Antibody Fv substitutions against a small CPxCG-related zinc finger protein

The target was a small CPxCG-related zinc finger protein from Acrocarpospora.

Target sequence: MAYADWLAIYDRSYEDPPSTNIAECPDCGARELRLAFVQDTWNPERGVPRFWCGSCLTGIFFCGFTMPENATVVSAAEIPNFRIISPDD

Starting Fv, numbered sequentially along each chain: VH: EVKLVESGGGLVKPGGSLKLSCAASGFTLLGYLLSWVRQTADKRLEWVASIMLRSPLQYSGSVKGRFTISRDIARNILYLQMSSLRSEDTAMYYCARLVLFANIPNYWGQGTLVTVSA VL: DVVVTQTPLSLPVSLGDQASISCRSSQSLYEDNDFNMLEWYLQKPGQSPKLLIYKASNRASGVPDRFSGSGSGTDFTLKISRVEAEDLGVYYCFQLFHSPFTFGGGTKLEIK

Structure prediction before any mutation:
Amino acid sequence: MAYADWLAIYDRSYEDPPSTNIAECPDCGARELRLAFVQDTWNPERGVPRFWCGSCLTGIFFCGFTMPENATVVSAAEIPNFRIISPDD
Amino acid sequence: EVKLVESGGGLVKPGGSLKLSCAASGFTLLGYLLSWVRQTADKRLEWVASIMLRSPLQYSGSVKGRFTISRDIARNILYLQMSSLRSEDTAMYYCARLVLFANIPNYWGQGTLVTVSA
Amino acid sequence: DVVVTQTPLSLPVSLGDQASISCRSSQSLYEDNDFNMLEWYLQKPGQSPKLLIYKASNRASGVPDRFSGSGSGTDFTLKISRVEAEDLGVYYCFQLFHSPFTFGGGTKLEIK
């Protein structure tokens, strides 16, 4: 599995959310990828993106960003713990 | 070997514009938190802007609306387009590759000086 | 914005002393996957800043064992067990969890 594959899918998912539904997890192949944001408590325009596979619980983490207008916003409790892939995995 | 080399600094009058470049070698830009950080004469450091993916672009409040971070992946160059410059923008501008999650070394260039003076 | 406050602003030491620098963040830097998004840098005169510690407690490659980082959430500490001449300069903490990312004001480590 390559960090670059995860980034490419994330980039498409961010720009075109319906594409997330048909994308396959780079690790396990399941069509279970999810993109959601945990909104900052002090600035509602910002949130931390989470991008993971609901099947194998692997994903990537980013620092907080200004959220896109069509962001799916959830509480942190709605996001499962998942193993974070980094550039050197 | 990883290198970051900034260029394009100089003397400019208030209200003017300047475009900084950061030539990167030894790695490709995509997937890293590429940043501009500036240091004023009093040695304070201020993060200016970052780009990791196509969007969102991130800016400090002091430069938002006036500066634009961008990159050319094919040429492996990071840019900072500065406009509406003010005297408080006077600083040494560093290009940096910042570490997020991995035991990957961060890298900083040696900086390029921008002086905004009447 | 998340404010990061360093203390002290100046830290005079004798060579061989221990040194301790504090960094406090106005918001938690703890990420739910069990790490803190705080870094420590050293800037020597005439040089660009160099990373010492990432994720609050991990030494960057090539950084001597005498440097250690600790803390979680909002309170962080950098310790130098035996200060050497090459350690003199200005230390900065830096949070990169919440944009806009912010540096502390710096701590100058200098000879008494």

All structures and outcomes here are model predictions, and none has been checked by experiment.

1. VH glycine 31 to serine (CDR-H1), together with VL phenylalanine 97 to arginine (CDR-L3), came out behind the starting design in the prediction. Neither design settled into a reliable pose, so contacts could not explain the drop or assign it to either substitution. The starting design remained the baseline.

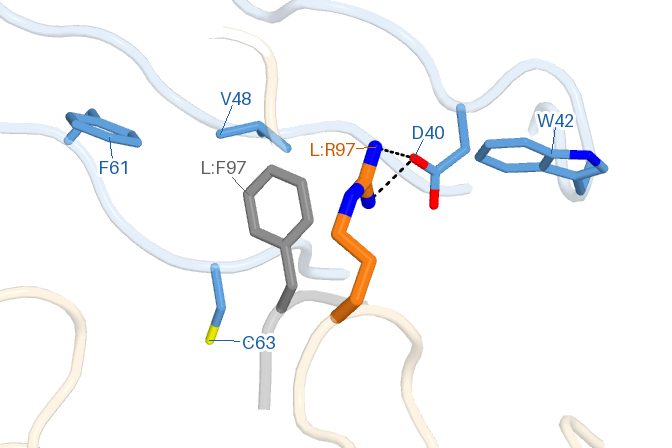
VL phenylalanine 97 to arginine near target Asp40, Trp42, Val48, Phe61 and Cys63, with the old side chain in gray, the new one in orange and the target's residues in blue. The close-ups each come from a single predicted structure, whose polar contacts are dashed; the text counts only contacts that most of the models share.

2. VH arginine 54 to lysine (CDR-H2) with VL phenylalanine 101 to leucine (CDR-L3) was predicted to be tolerated, with no real gain. Both substitutions were conservative, one keeping a positive charge and the other a hydrophobic side chain. The docking stayed uncertain, and neither was kept.

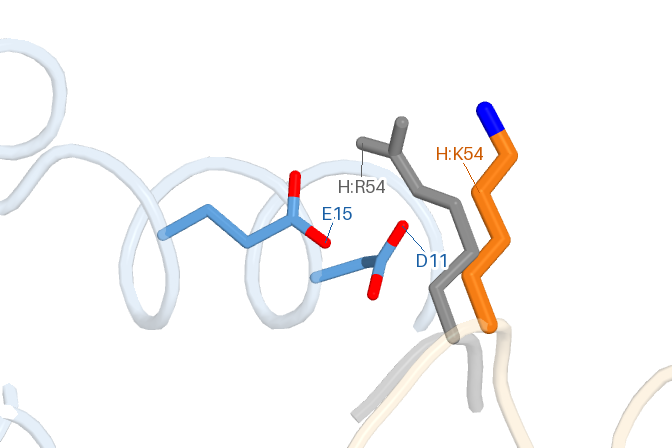
VH arginine 54 to lysine, shown with target Asp11 and Glu15.

3. VH leucine 53 to phenylalanine and VH arginine 54 to phenylalanine, both in CDR-H2, came out about level with the baseline in the prediction. Adding aromatic bulk and removing a charge still left the Fv without a well-defined placement, so this said little about what either position preferred. The baseline stood.

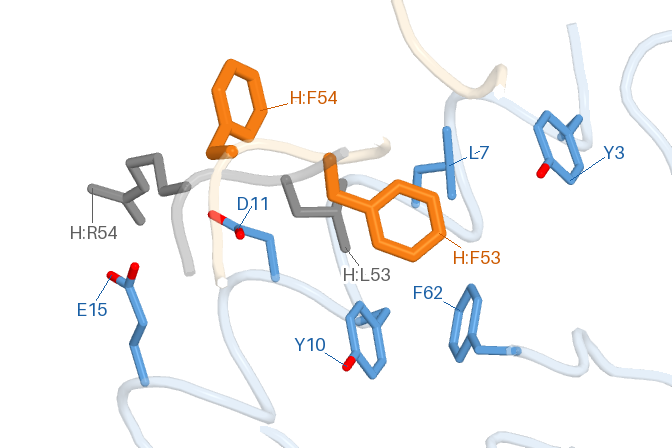
VH leucine 53 and arginine 54, each to phenylalanine, near target Tyr3, Leu7, Tyr10, Asp11, Glu15 and Phe62.

4. Pairing VH proline 56 to serine (CDR-H2) with VH phenylalanine 101 to leucine (CDR-H3) left predicted binding essentially unchanged. Serine would generally loosen a backbone that proline restrains, and leucine is smaller than phenylalanine, but there was no trustworthy complex in which to judge either effect. Both were set aside.

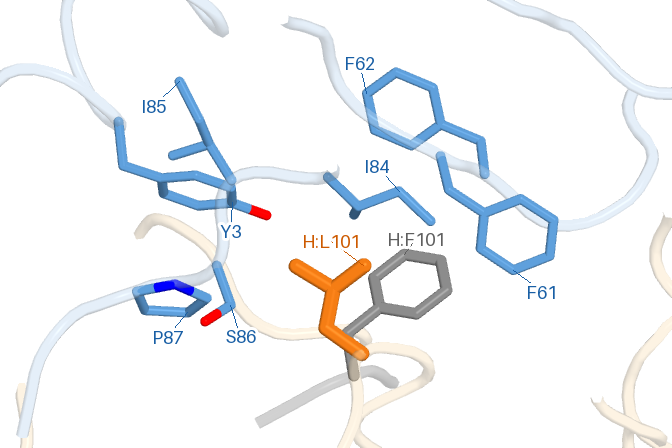
VH phenylalanine 101 to leucine, with target Tyr3, Phe61, Phe62 and Ile84 through Pro87.

5. VL aspartate 32 to isoleucine, in CDR-L1, was predicted to boost binding. A defined pose now appeared, with the isoleucine resting against target Arg50 and Ile79. Aspartate might have seemed the natural partner for an arginine, but arginine also offers a hydrocarbon stem, and with target Ile79 nearby the patch probably suited a nonpolar group better than a carboxylate that is costly to strip of water. This variant became the baseline.

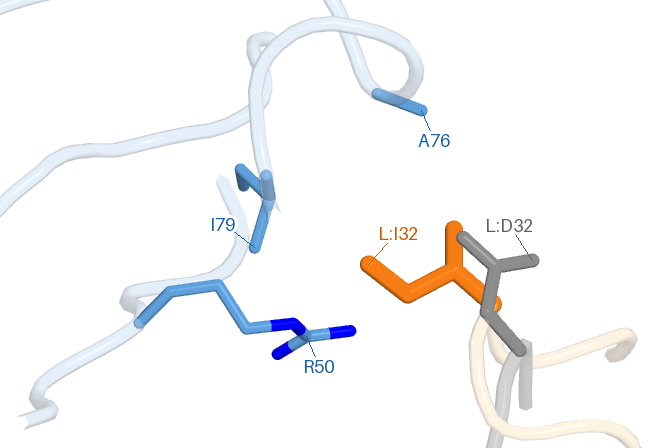
VL aspartate 32 to isoleucine beside target Arg50, Ala76 and Ile79.

6. VH glutamine 58 to tryptophan, in CDR-H2, came out behind in the prediction. The glutamine had lain against target Phe65, and with tryptophan the complex could no longer be placed reliably. An indole can pair well with a phenyl ring, but here it may have been too large or rigid for the space. Glutamine stayed.

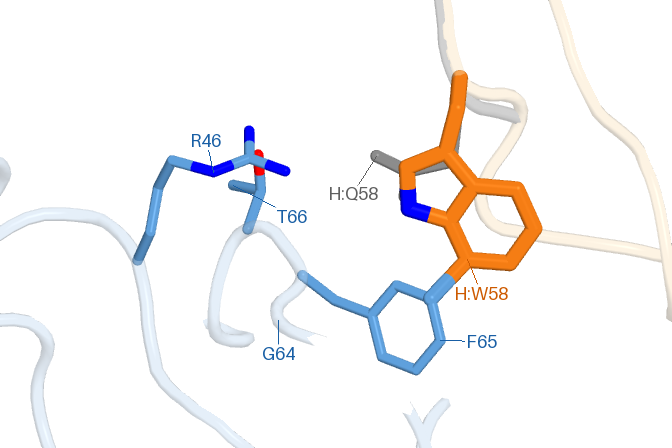
VH glutamine 58 to tryptophan near target Arg46, Gly64, Phe65 and Thr66.

7. VH phenylalanine 101 to glycine, in CDR-H3, was predicted to be tolerated, finishing about even with the baseline. The ring had contacted target Phe61, Ile84 and Ser86, whereas glycine only grazed Phe61 and Ile84. Losing a whole aromatic side chain at so little cost suggested that its packing brought little net benefit. With no gain either, the baseline was retained.

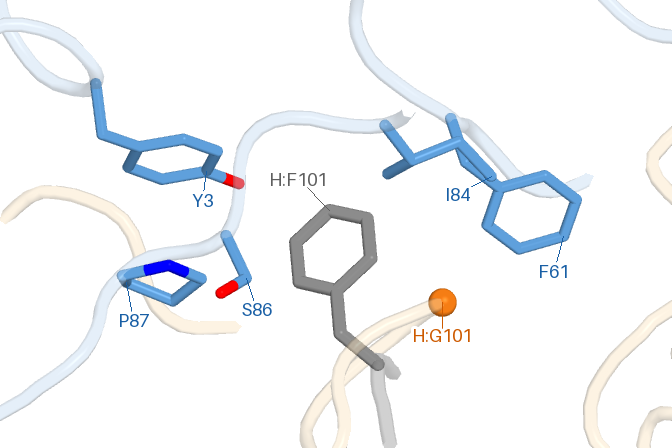
VH phenylalanine 101 to glycine, shown with target Tyr3, Phe61, Ile84, Ser86 and Pro87.

8. For VL histidine 98 to leucine, in CDR-L3, the prediction was a large boost in binding. Histidine had leaned on target Trp42, while leucine settled among target Asp40, Asn43, Arg46 and Gly64. Nearby, VL Asp1 gained a salt bridge to target Arg46, and VL Gln27 a hydrogen bond to target Asp40. Some packing disappeared, that of VH Leu100 and VL Met37 on target Phe61 and of VL Val2 on target Trp42. Leucine probably fitted the nonpolar parts of these target loops and let VL reseat with its polar groups better paired. It was carried forward.

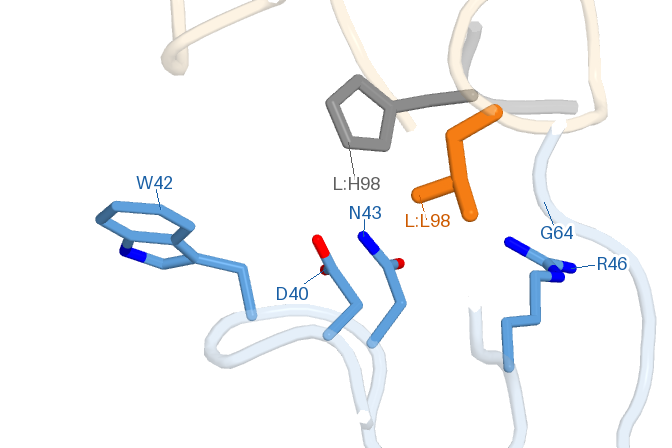
VL histidine 98 to leucine among target Asp40, Trp42, Asn43, Arg46 and Gly64.

9. VH serine 55 to aspartate (CDR-H2) combined with VL glutamate 31 to glycine (CDR-L1) was predicted to be severely damaging. The serine had hydrogen-bonded to target Glu15, and aspartate put a negative charge beside that same carboxylate. VL Glu31 had only brushed target Val48 and Arg50, and glycine kept a faint contact with Arg50, while VL Met37 regained target Phe61. Charge repulsion was the most obvious explanation, although removing an acid near target Arg50 or making CDR-L1 more flexible could also have contributed. Both substitutions were dropped.

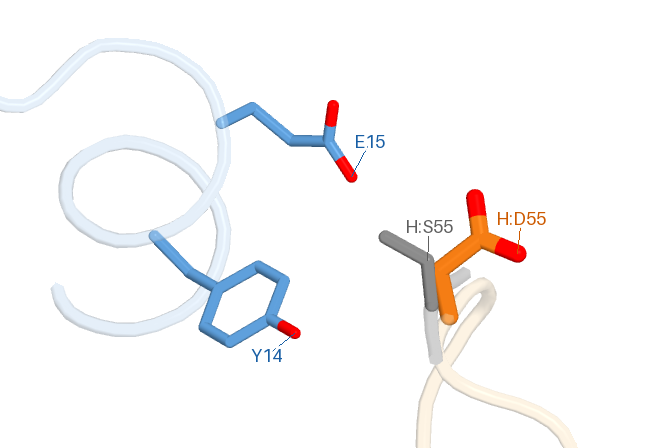
VH serine 55 to aspartate next to target Tyr14 and Glu15.

10. A variant with VH glycine 31 to glutamate (CDR-H1) and VL leucine 98 to isoleucine (CDR-L3) fell behind the baseline in the prediction. The glycine backbone had hydrogen-bonded to target Tyr3, and glutamate instead lay against the hydrophobic target Leu7. Isoleucine kept target Asp40 and Gly64 but lost Asn43 and Arg46, perhaps because it branches closer to the backbone than leucine. New packing of VL Ile32 on target Phe82 and VL Met37 on target Phe61 did not compensate. Either substitution could have been responsible, and neither was adopted.

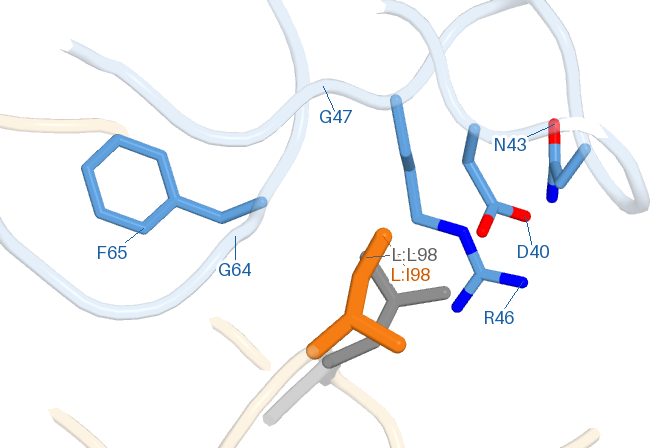
VL leucine 98 to isoleucine, with target Asp40, Asn43, Arg46, Gly47, Gly64 and Phe65.

11. VH leucine 53 to threonine (CDR-H2) plus VH leucine 100 to threonine (CDR-H3) was predicted to be advantageous. VH Leu53 had packed against target Leu7, Tyr10 and Asp11, and threonine offered Asp11 a hydrogen bond. VH Leu100 had touched target Phe62 and Cys63, whereas its replacement made no lasting contact. Elsewhere, VH Leu30 reached target Leu7, VH Ser55 reached target Tyr14, and VH Tyr32 hydrogen-bonded to target Asp88. A smaller polar residue at VH 53 may have let the loops sit more snugly along the target's helical face, but the two substitutions were never separated. Both entered the baseline.

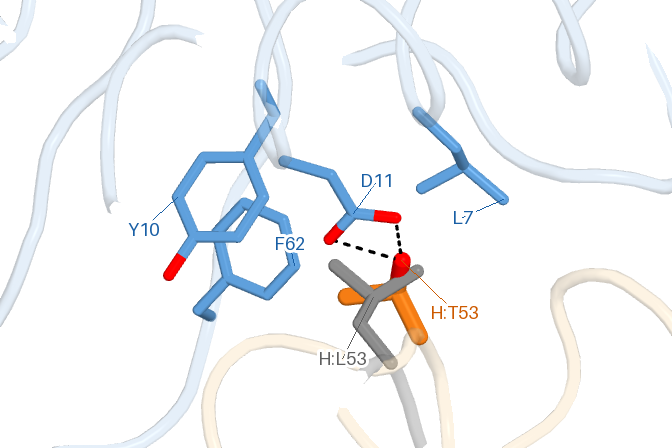
VH leucine 53 to threonine against target Leu7, Tyr10, Asp11 and Phe62.

12. VH glycine 31 to leucine, in CDR-H1, was predicted to diminish binding. Glycine had sat in light contact with target Tyr3, Leu7 and Pro87, and leucine packed on target Tyr3 and Ala4. VH Phe101 also reached target Tyr3, while VL Asn33 and Ser99 gained hydrogen bonds to the backbone of target Phe82 and Gly64, respectively. However, the contacts that VH Leu30, Tyr32 and Ser55 had picked up in variant 11 were lost. The added side chain likely acted as a wedge, which would also fit the setbacks with serine and glutamate here, though those came with other substitutions. Glycine was kept.

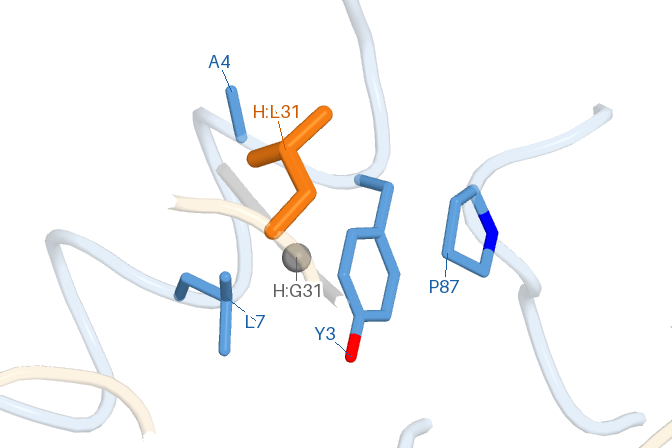
VH glycine 31 to leucine near target Tyr3, Ala4, Leu7 and Pro87.

13. VH threonine 53 to lysine, in CDR-H2, came out far behind in the prediction. Lysine replaced the hydrogen bond to target Asp11 with packing and a salt bridge, which looked attractive in isolation. But VH Leu30 lost target Leu7, and VH Ser55 left target Tyr14 and Glu15 for Phe65. New contacts from VL Ile32 and Asn33 to target Phe82 did not rescue the variant. The long, charged side chain seemed to have displaced its neighbors from the helical face, costing more than the ion pair returned. Threonine stayed.

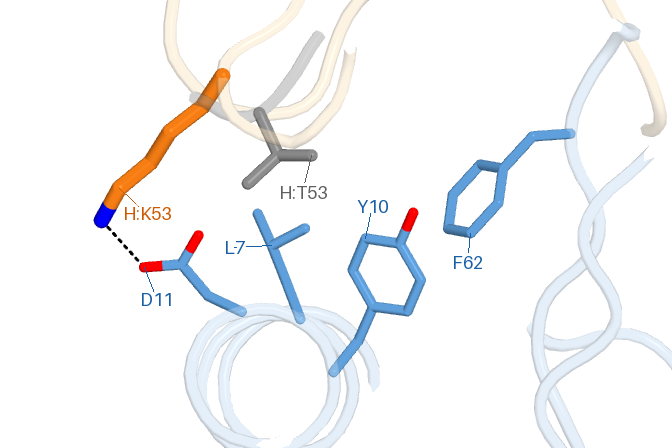
VH threonine 53 to lysine, shown with target Leu7, Tyr10, Asp11 and Phe62.

14. VH leucine 30 to serine, in CDR-H1, was predicted to be damaging. Leucine had covered target Ala4 and Leu7, and serine made no persistent contact with the target. It was presumably too short and polar to cover that hydrophobic patch, so the baseline kept leucine.

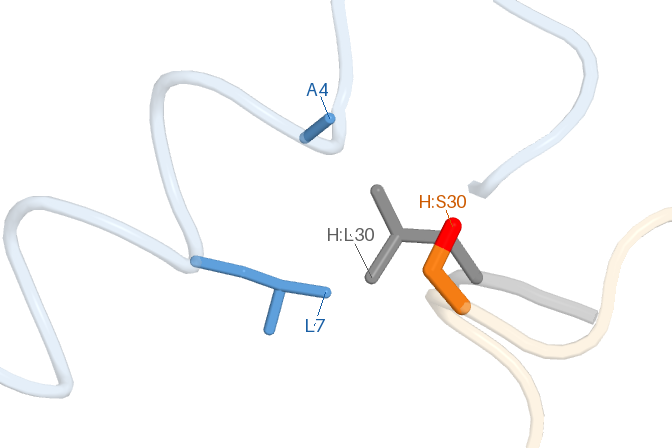
VH leucine 30 to serine beside target Ala4 and Leu7.

15. VH serine 55 to valine (CDR-H2) with VH phenylalanine 101 to alanine (CDR-H3) came out ahead in the prediction. Valine gave up the serine's hydrogen bond to target Glu15, kept the backbone bond to target Tyr10, and packed against target Asp11, Tyr14 and Glu15. The backbone bond to target Asp11 now came from VH Arg54 instead. Alanine retained target Phe61 but lost Ile84, and VH Ala102 gained target Ser86. Valine may have covered the helical surface better without adding charge, while the ring had already appeared dispensable in variant 7. The credit could not be divided, and both were kept.

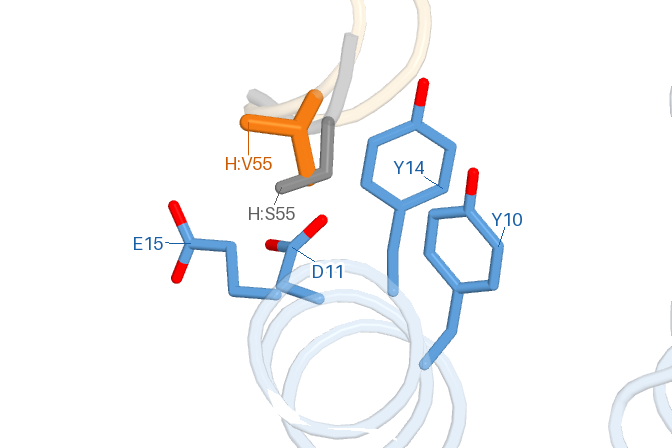
VH serine 55 to valine against target Tyr10, Asp11, Tyr14 and Glu15.

Variant 15 was the best design overall, far ahead of the start in the prediction and with a confidently modelled interface. It carried Thr53, Val55, Thr100 and Ala101 in VH, and Ile32 and Leu98 in VL.

Final sequences: VH: EVKLVESGGGLVKPGGSLKLSCAASGFTLLGYLLSWVRQTADKRLEWVASIMTRVPLQYSGSVKGRFTISRDIARNILYLQMSSLRSEDTAMYYCARLVTAANIPNYWGQGTLVTVSA VL: DVVVTQTPLSLPVSLGDQASISCRSSQSLYEINDFNMLEWYLQKPGQSPKLLIYKASNRASGVPDRFSGSGSGTDFTLKISRVEAEDLGVYYCFQLFLSPFTFGGGTKLEIK

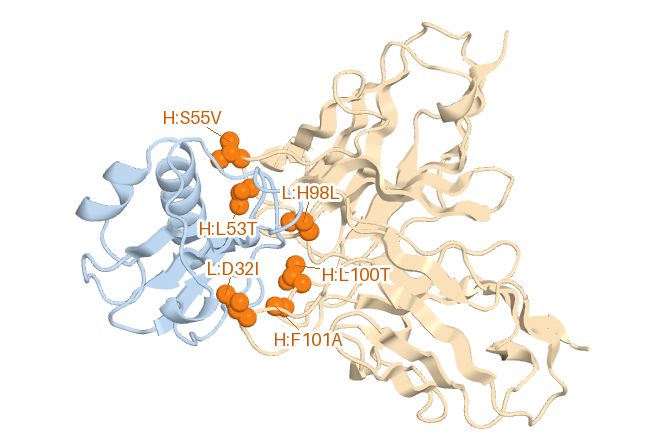
The whole final complex, with the target in pale blue, the Fv in pale orange and the side chains that differ from the start as orange spheres.

On the target's helical face, the predictions favored a close fit from modest side chains. That meant hydrophobic VH Leu30 over target Ala4 and Leu7, glycine at VH 31 beside target Tyr3, a small hydrogen-bonding residue at VH 53 for target Asp11, and a compact, uncharged one at VH 55 by target Tyr14. The support for VH Thr53 and Val55 came partly or wholly from paired substitutions. In the final model, VH Arg54 supplied the positive charge for target Asp11 and Glu15.

For VL, the predictions favored aliphatic side chains at two sites, Leu98 against target Asp40, Arg46 and Gly64, and Ile32 against target Arg50, Ala76 and Ile79. Around them, VL Asp1 and Glu31 formed salt bridges with target Arg46 and Arg50, respectively, and the backbone of VL Phe97 and Ser99 hydrogen-bonded to target Gly64. Both chains covered the target's loop from Phe61 to Phe65, with no apparent need for a large residue at VH 101.

The predictions disfavored added bulk at VH 31 or 58, lysine at VH 53 and a small polar residue at VH 30. Less certainly, they also argued against an acid facing target Glu15 and against isoleucine at VL 98. A new salt bridge or hydrophobic contact was not enough when neighboring residues lost their hold on the target.